Target, a bacterial putative isochorismatase hydrolase: MDAVLVVDMQQGLFRGGKRHDPEGVTERINLLIDAARRAGRPVLFIQHDGLPGESVEVDTPGWDLLRTLHRLPEDPVIRKTACDAFINTTLEATLAEAGIRSLCICGCCTDFCVDTTVRSAAGRGLGVFVPEDGHTTAHKVYLAAPAIITHHNFVWSELIVPGPGVVVEPAAVLAAKIDASPLA

Starting antibody Fv: VH: QVQLVQSGAEVKKPGSSVKVSCKASGGTSRLNIISWVRQAPGQGLEWMGWILAFSGLPNYAQKFQGRVIITADESSNTAYMELNSLKSEDTAVYYCAKLEPLSDSRMQRFENYALSIWGQGTMVTVSS VL: DIVLTQTPLSLPVSLGDQASISCRSSQSLDDPENDIDLHWYLQKPGQSPKLLIYKISERFSGVPDRFSGSGSGTDFTLKISRVEAEDLGVYFCSQTPWTGRATFGAGTKLELK

Predicted structure:
Amino acid sequence: MDAVLVVDMQQGLFRGGKRHDPEGVTERINLLIDAARRAGRPVLFIQHDGLPGESVEVDTPGWDLLRTLHRLPEDPVIRKTACDAFINTTLEATLAEAGIRSLCICGCCTDFCVDTTVRSAAGRGLGVFVPEDGHTTAHKVYLAAPAIITHHNFVWSELIVPGPGVVVEPAAVLAAKIDASPLA
Amino acid sequence: QVQLVQSGAEVKKPGSSVKVSCKASGGTSRLNIISWVRQAPGQGLEWMGWILAFSGLPNYAQKFQGRVIITADESSNTAYMELNSLKSEDTAVYYCAKLEPLSDSRMQRFENYALSIWGQGTMVTVSS
Amino acid sequence: DIVLTQTPLSLPVSLGDQASISCRSSQSLDDPENDIDLHWYLQKPGQSPKLLIYKISERFSGVPDRFSGSGSGTDFTLKISRVEAEDLGVYFCSQTPWTGRATFGAGTKLELK
Repeated sequence: MDAVLVVDMQQGLFRGGKRHDPEGVTERINLLIDAARRAGRPVLFIQHDGLPGESVEVDTPGWDLLRTLHRLPEDPVIRKTACDAFINTTLEATLAEAGIRSLCICGCCTDFCVDTTVRSAAGRGLGVFVPEDGHTTAHKVYLAAPAIITHHNFVWSELIVPGPGVVVEPAAVLAAKIDASPLA
Repeated sequence: QVQLVQSGAEVKKPGSSVKVSCKASGGTSRLNIISWVRQAPGQGLEWMGWILAFSGLPNYAQKFQGRVIITADESSNTAYMELNSLKSEDTAVYYCAKLEPLSDSRMQRFENYALSIWGQGTMVTVSS
Repeated sequence: DIVLTQTPLSLPVSLGDQASISCRSSQSLDDPENDIDLHWYLQKPGQSPKLLIYKISERFSGVPDRFSGSGSGTDFTLKISRVEAEDLGVYFCSQTPWTGRATFGAGTKLELK
């Protein structure tokens, strides 16, 4: 895991408690951020630019990244307008310039921006790691959020791609793997 | 604009069944979920169940489990509610209503559900 | 199951009055794990119910700003700042969990003195 990518952990997505286990997910994301810090590996944040009236509308409090994230001012923040974090962004160029060939992808939401970005990264031949307990979403009337999370974890672990594919493990296991491979 | 048009009033005998239709017309919704709610004369509202039209997946209130069958026909854009073993206590106006997520976040909608659009109601009278 | 108790059951008013309708739930609706929304519906005479307020305080499209909702925990209130003739009818509070399994209060009839 060359870097940790934190997707759309923004105030407007968590206001009102509509996400499954928001505090636990944030804590596990911070576990991965802290491990990347100790190992000297970069942490990148994705921030979605919402349209006027949307919960993550640009330049509103809802647009801001969660204050509870262990983010430093020097951490790159890449802005996007689609679910796929690569489309019309600097992400691919940023990864290439830093020699990053594998990512630990976490954040919000399991079935939208996280799913799209995981598939896009894997399809581009990057190694992808997903903390099974480091992403979240809202309930749908016909499918509870824990079931959505479990289903996506399974599908990602079975994803057929030409490259290294997707590895899905608990955040604690991934954090330990990051710690065991420090960047000199 | 979405509209829900229900079938006409019905008079039924105890022990029989009734099947009420609810046809949707006009615009589209992200989810096509139809709920059924009834109102006995002079009384309040009672939720009976809903159906997810695309999959035919229903969800029933416990009180009606085993007596109600909610179905949908995608080809005619129509939902149905069938209530079996009718009793005089089943005399009511039966409404269909669209269960909608009201959040307009294109990325993370489906956070606030309400019965936003209602049919005109179908009076079902159960008498000997 | 959650029981919603509305008071009063009948509210006589004169046009131009302020009106206040209470809805009390048998359990707190503040638990974020349960993801429960509180709504208000208006049923005018001879009509089907119509959504008025969703998520405690949000006005549905086309609802005048003389309607306001508030509350938390177990206690919720609908207020009408100046009652107009078109506001007469029966008001229902409703709780709707994320599963869509709604329950309703018994209703409050807003009527002329």

The site consists largely of target loops. The heavy chain meets Val141 and Tyr142, while its CDR-H3 reaches Leu13, Arg19, His48 and Glu54. The light chain meets Lys18 and the stretch from His139 to Ala144. Numbering is sequential along each chain, not by an antibody scheme.

All structures and binding outcomes here are computed predictions, with nothing measured in an assay. Each variant is built on and compared with the best design so far, and its mutations are kept only if predicted binding improves.

## Variant 1

Q: Heavy-chain Ile33 rests against target Val141. Which way is I33R predicted to shift affinity?

A: Downward, and by a lot. Arginine only grazes Val141, and heavy-chain Trp50 and Phe110 lose target Tyr142 and Lys140, respectively. A long, charged side chain probably suits this nonpolar spot poorly.

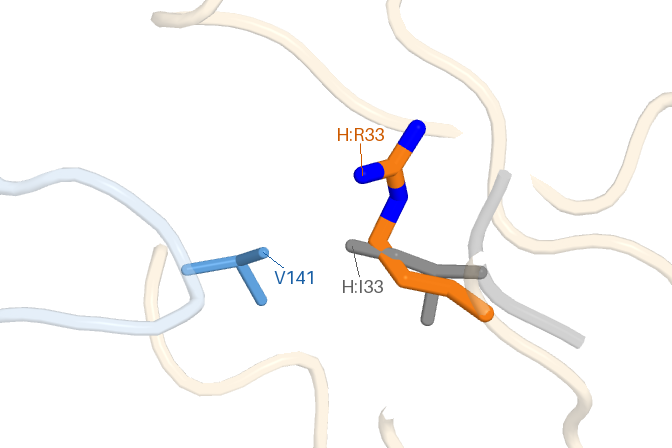
Heavy-chain I33R beside target Val141, with the old side chain gray, the new one orange and target residues blue. Dashes in these pictures mark polar contacts in a single prediction; only those that persist from model to model count as bonds in the text.

## Variant 2

Q: Heavy-chain Glu111 forms a salt bridge with target Arg19 and touches Ala138. Does predicted binding get worse or better with E111R?

A: Most likely neither. Arginine finds no lasting partner, while heavy-chain Gln108 gains a hydrogen bond to target Ser55. The salt bridge seems dispensable, perhaps because water competes for exposed charges.

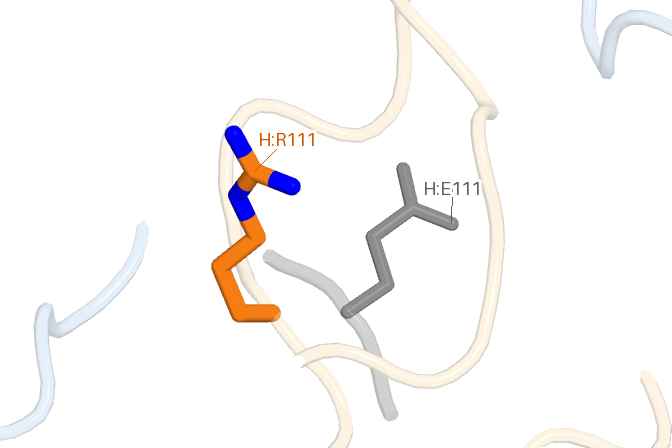
Heavy-chain E111R, with the old binder laid onto the new pose and no target residue near enough to draw.

## Variant 3

Q: Heavy-chain Leu57 brushes target Tyr142, and heavy-chain Glu111 pairs with Arg19. Are L57Q and E111Q together likely to harm binding?

A: No, they are likely neutral. Gln57 remains marginal, and Gln111 touches target Ala138 without a salt bridge. Again, the negative charge at 111 looks optional.

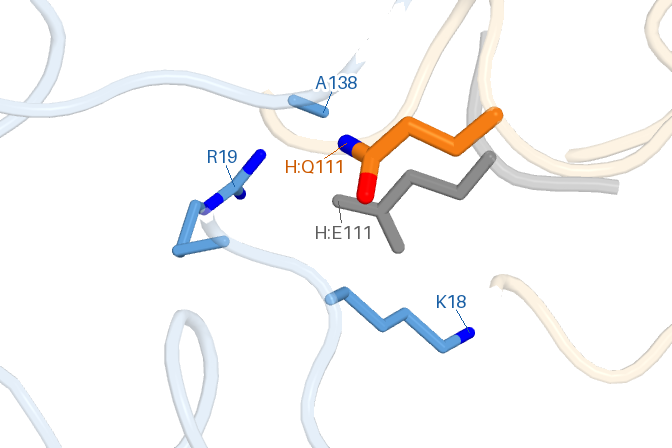
Heavy-chain E111Q with target Lys18, Arg19 and Ala138.

## Variant 4

Q: Heavy-chain Ser105 makes only glancing contact with target Ser55. Is predicted binding improved by S105D?

A: It appears so, and S105D is carried forward. Aspartate lies against target Glu54 and hydrogen-bonds to both the backbone and side chain of Ser55. These bonds plausibly outweigh the nearby negative charge of Glu54 and the loss of the light-chain salt bridges to target Lys18.

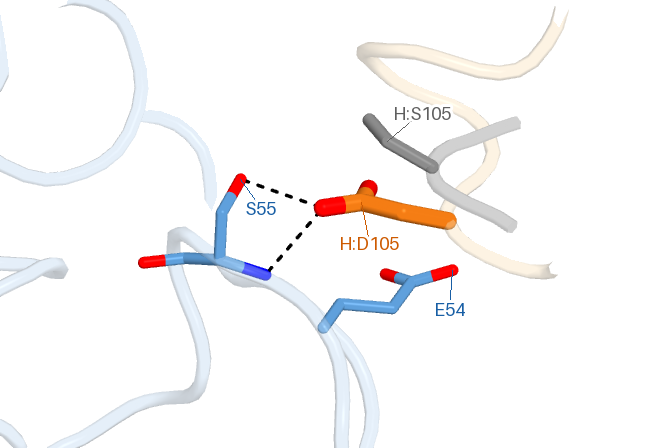
Heavy-chain S105D with target Glu54 and Ser55.

## Variant 5

Q: Heavy-chain Leu52 contacts target Tyr142, and heavy-chain Asp105 bonds to Ser55. Briefly: what is expected of L52P with D105E?

A: Impaired binding. Glutamate keeps the Ser55 bonds, but proline lets go of Tyr142, as does heavy-chain Trp50. Heavy-chain Arg106 also loses its backbone bond to target Glu54. Proline could distort CDR-H2, or glutamate could be too long; the pairing leaves this open.

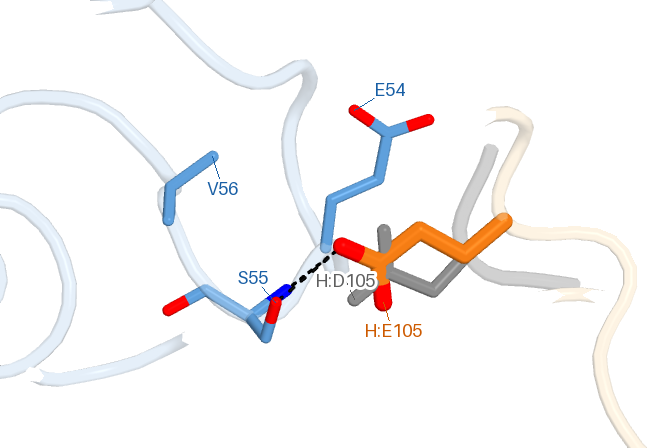
Heavy-chain D105E with target Glu54, Ser55 and Val56.

## Variant 6

Q: Light-chain Trp98 lies across target His139, Lys140, Val141 and Ala144. Is W98Y a predicted upgrade?

A: No, it is a sideways move. Tyrosine retains only His139 and Ala144, while light-chain Asp35 regains its salt bridge to target Lys18. The smaller ring may suffice here, or the restored bridge may compensate.

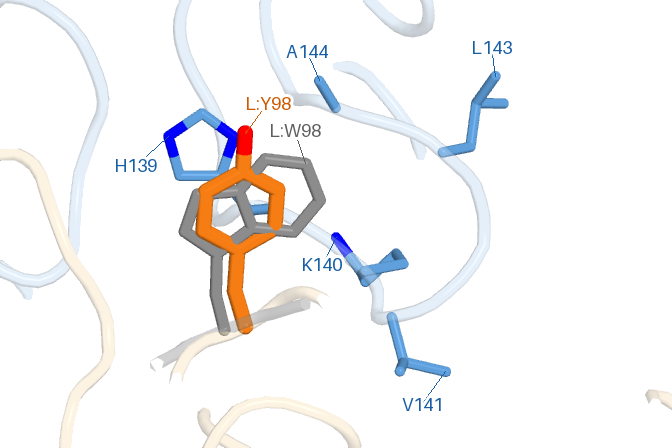
Light-chain W98Y with target His139, Lys140, Val141, Leu143 and Ala144.

## Variant 7

Q: Heavy-chain Gln108 hydrogen-bonds to target Ser55 and the Gly12 backbone, and light-chain Asp35 touches target Lys18. In which direction do heavy-chain Q108S and light-chain D35S move affinity?

A: Upward, by prediction, and both mutations join S105D. Ser108 has no stable contact, but Ser35 nestles against target Gly17 and hydrogen-bonds along Gly16 to Lys18, largely through backbone atoms. Light-chain Asn34 gains a backbone bond to Gly17, and light-chain Asp37 recovers its bridge to Lys18. Smaller side chains may let CDR-L1 settle closer, though neither mutation is tested alone.

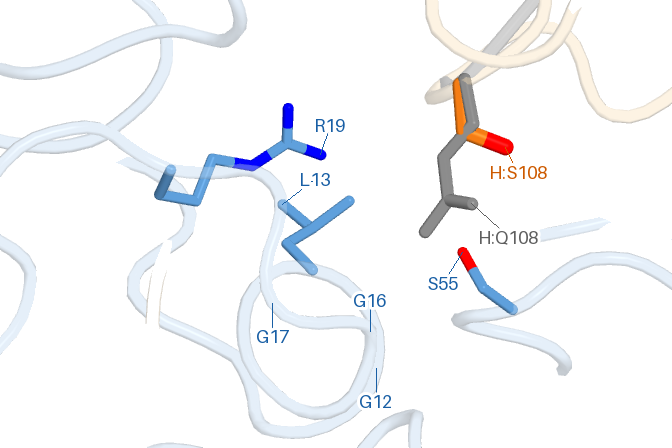
Heavy-chain Q108S with target Gly12, Leu13, Gly16, Gly17, Arg19 and Ser55.

## Variant 8

Q: Heavy-chain Arg109 has no consistent target partner. Is binding expected to get worse or better with R109H?

A: Worse, most likely. Histidine reaches target Cys109 and Phe112, but light-chain Glu33 loses its hold on target His20, Asp21 and Pro22. The new contacts may shift the antibody at the expense of CDR-L1.

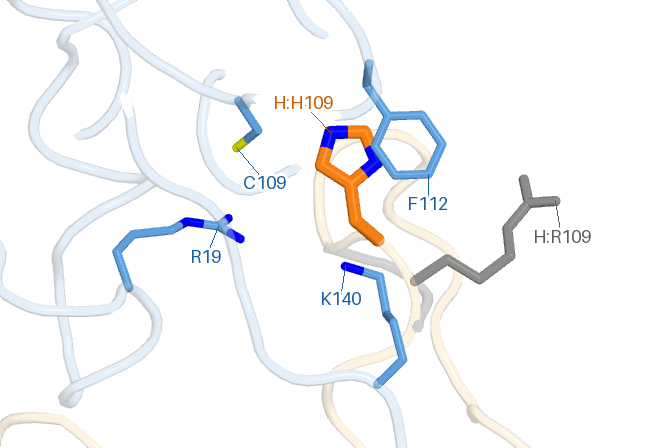
Heavy-chain R109H with target Arg19, Cys109, Phe112 and Lys140, the old binder laid onto the new pose.

## Variant 9

Q: Heavy-chain Pro101 makes no regular contact with the target. Is P101S likely to be harmful to binding?

A: Yes, likely harmful. Serine makes none either, yet light-chain Ser35 loses contacts with target Gly17 and Lys18. Proline restricts backbone motion, so it may hold CDR-H3 in a shape that supports the neighboring light-chain loop.

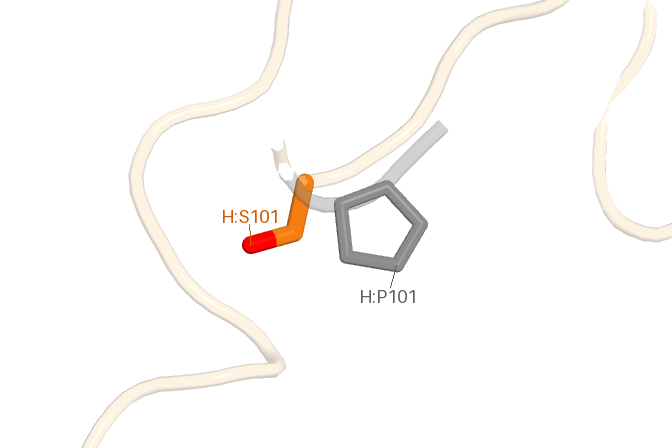
Heavy-chain P101S, with no target residue near enough to draw.

## Variant 10

Q: Light-chain Glu33 touches target His20 and Pro22 and bonds to the backbone of Asp21, close to that residue's negative charge. Is the binder improved by E33D?

A: It appears not; predicted binding stays about level. Aspartate keeps these contacts without the close approach of like charges, but others slip, including light-chain Asn34's bond to target His139. Either acid seems able to fit.

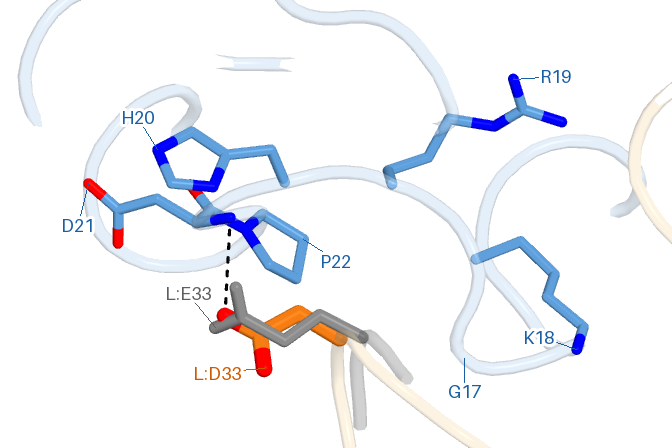
Light-chain E33D with the target stretch from Gly17 to Pro22.

## Variant 11

Q: Heavy-chain Met107 sits against target Leu13 and His48. Briefly: M107I and predicted binding?

A: It impairs it. Isoleucine keeps both partners and adds target Cys113, but heavy-chain Trp50 and Glu111 lose target Tyr142 and Lys18, respectively. Branching near the backbone may seat the loop less well than flexible methionine does.

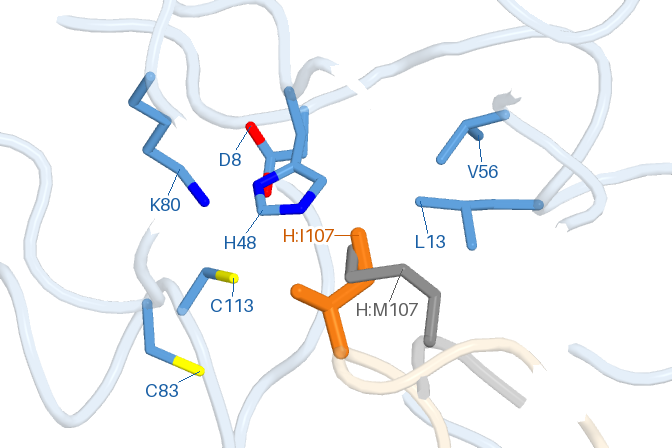
Heavy-chain M107I with target Asp8, Leu13, His48, Val56, Lys80, Cys83 and Cys113.

## Variant 12

Q: Heavy-chain Asp105 sits by target Glu54 and bonds to the backbone and side chain of Ser55. Is the reversion D105S a predicted upgrade?

A: No, it is a downgrade. Serine still touches Glu54 and bonds to the Ser55 backbone, but misses its side chain. That bond therefore seems worth the cost of placing like charges together.

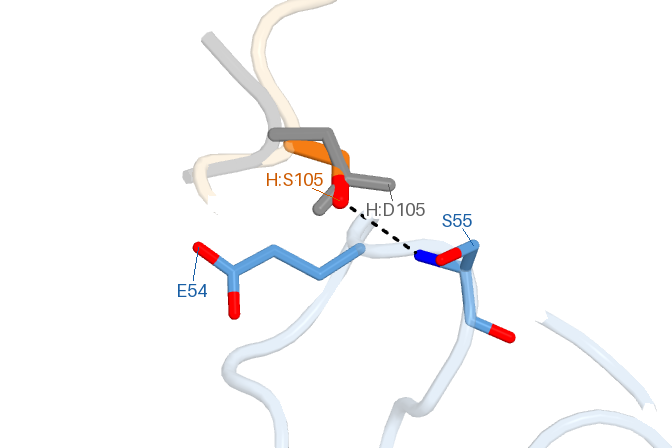
Heavy-chain D105S with target Glu54 and Ser55.

## Variant 13

Q: Heavy-chain Leu102 has no settled target contact, while light-chain Trp98 covers target His139 to Val141 and Ala144. Which way do heavy-chain L102I and light-chain W98Y shift affinity?

A: Downward; affinity likely drops. Ile102 stays out of contact, Tyr98 keeps only His139, and heavy-chain Trp50 loses target Tyr142. W98Y looks neutral in variant 6, but on a different background, so the blame cannot simply go to L102I.

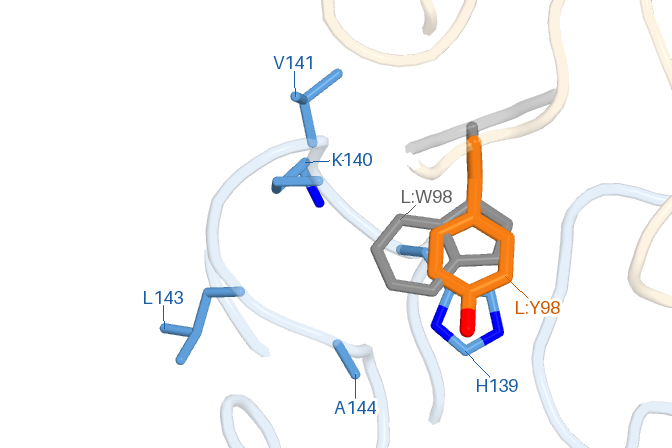
Light-chain W98Y with target His139, Lys140, Val141, Leu143 and Ala144.

## Variant 14

Q: Heavy-chain Met107 contacts target Leu13 and His48, and heavy-chain Arg109 has no fixed partner. Does binding get worse or better with M107I and R109H combined?

A: Much worse, most likely. Ile107 adds target Val56 and Cys113, and His109 meets Phe112, but light-chain Glu33 and Asn34 lose target His20 and Gly17, respectively. Each mutation is unfavorable alone, and their costs appear to accumulate despite the added local contacts.

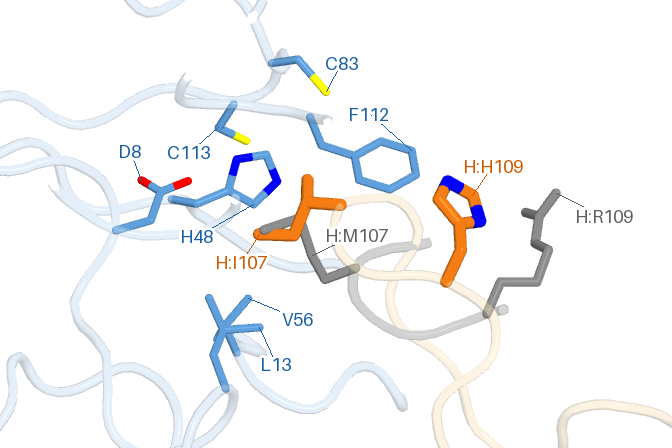
Heavy-chain M107I and R109H with target Asp8, Leu13, His48, Val56, Cys83, Phe112 and Cys113.

## Variant 15

Q: Heavy-chain Leu31 does not steadily engage the target. Is L31N likely to harm binding?

A: No, it is likely neutral. Asparagine also stays clear and the interface hardly changes, suggesting that this position tolerates a polar side chain.

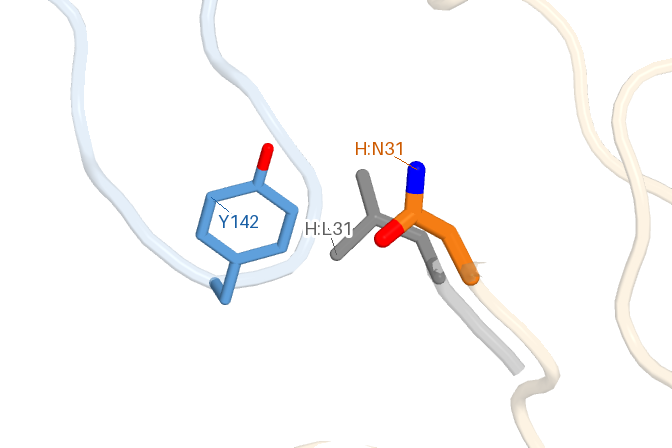
Heavy-chain L31N with target Tyr142.

## Variant 16

Q: Light-chain Ser35 bonds along target Gly16 to Lys18, and light-chain Thr99 skims target Val141. Is the binder improved by S35T with T99I?

A: It appears not; predicted binding worsens. Ile99 remains peripheral, Thr35 only brushes Gly17 and Lys18, and light-chain Asn34 loses its bonds to target Gly17 and His139. Threonine's extra methyl may crowd this close backbone fit, although T99I could contribute.

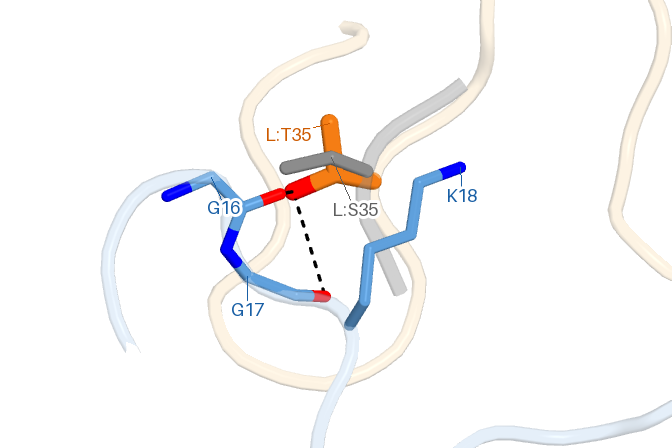
Light-chain S35T with target Gly16, Gly17 and Lys18.

## Variant 17

Q: Heavy-chain Phe54 has no persistent target contact, and light-chain Glu33 meets target His20 to Pro22. Briefly: what do heavy-chain F54K and light-chain E33D do to predicted binding?

A: They have no clear effect. Lys54 finds no partner, and Asp33 holds the same target stretch. Since E33D alone also looks neutral, F54K seems tolerated.

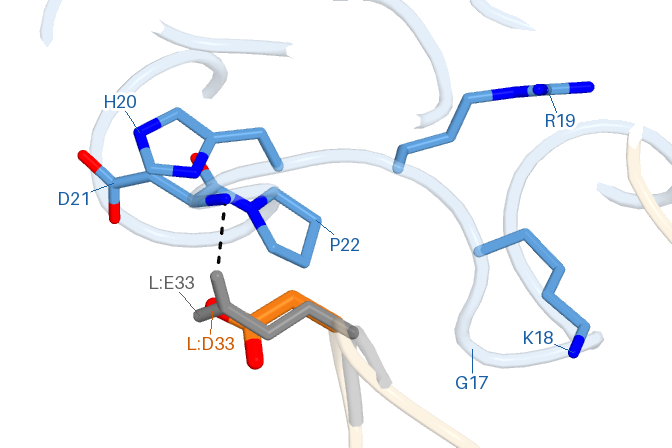
Light-chain E33D with the target stretch from Gly17 to Pro22.

## The best design and what the target favors

The best design overall is variant 7, carrying heavy-chain S105D and Q108S and light-chain D35S. It is predicted to bind far better than the starting antibody, with a confidently modelled interface.

Final sequence: VH: QVQLVQSGAEVKKPGSSVKVSCKASGGTSRLNIISWVRQAPGQGLEWMGWILAFSGLPNYAQKFQGRVIITADESSNTAYMELNSLKSEDTAVYYCAKLEPLSDDRMSRFENYALSIWGQGTMVTVSS VL: DIVLTQTPLSLPVSLGDQASISCRSSQSLDDPENSIDLHWYLQKPGQSPKLLIYKISERFSGVPDRFSGSGSGTDFTLKISRVEAEDLGVYFCSQTPWTGRATFGAGTKLELK

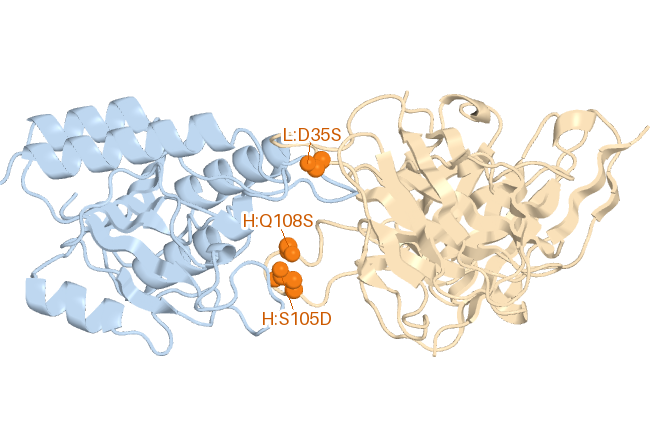
The whole final complex, with the target pale blue, the binder pale orange and side chains that differ from the start as orange spheres.

The predictions favor nonpolar cover for target Val141 and Tyr142, supplied by heavy-chain Ile33, Trp50, Leu52 and Tyr113, with light-chain Trp98 alongside. In CDR-H3, they favor aspartate at 105 to hydrogen-bond with target Ser55, and unbranched methionine at 107 against Leu13 and His48. Heavy-chain Arg106 pairs with target Glu54, though it is never varied.

Target Gly16 to Lys18 appears to want a close backbone partner, best provided by small, polar light-chain Ser35 in the design that also carries heavy-chain Ser108. Either acid serves at light-chain 33, while heavy-chain 31, 54, 57 and 111 tolerate the substitutions tried.

The predictions argue against arginine at heavy-chain 33, isoleucine at 107 and a return to serine at 105, and more tentatively against extra bulk at light-chain 35. They also favor keeping heavy-chain Pro101 and Arg109, which seem to support the fit without steadily touching the target.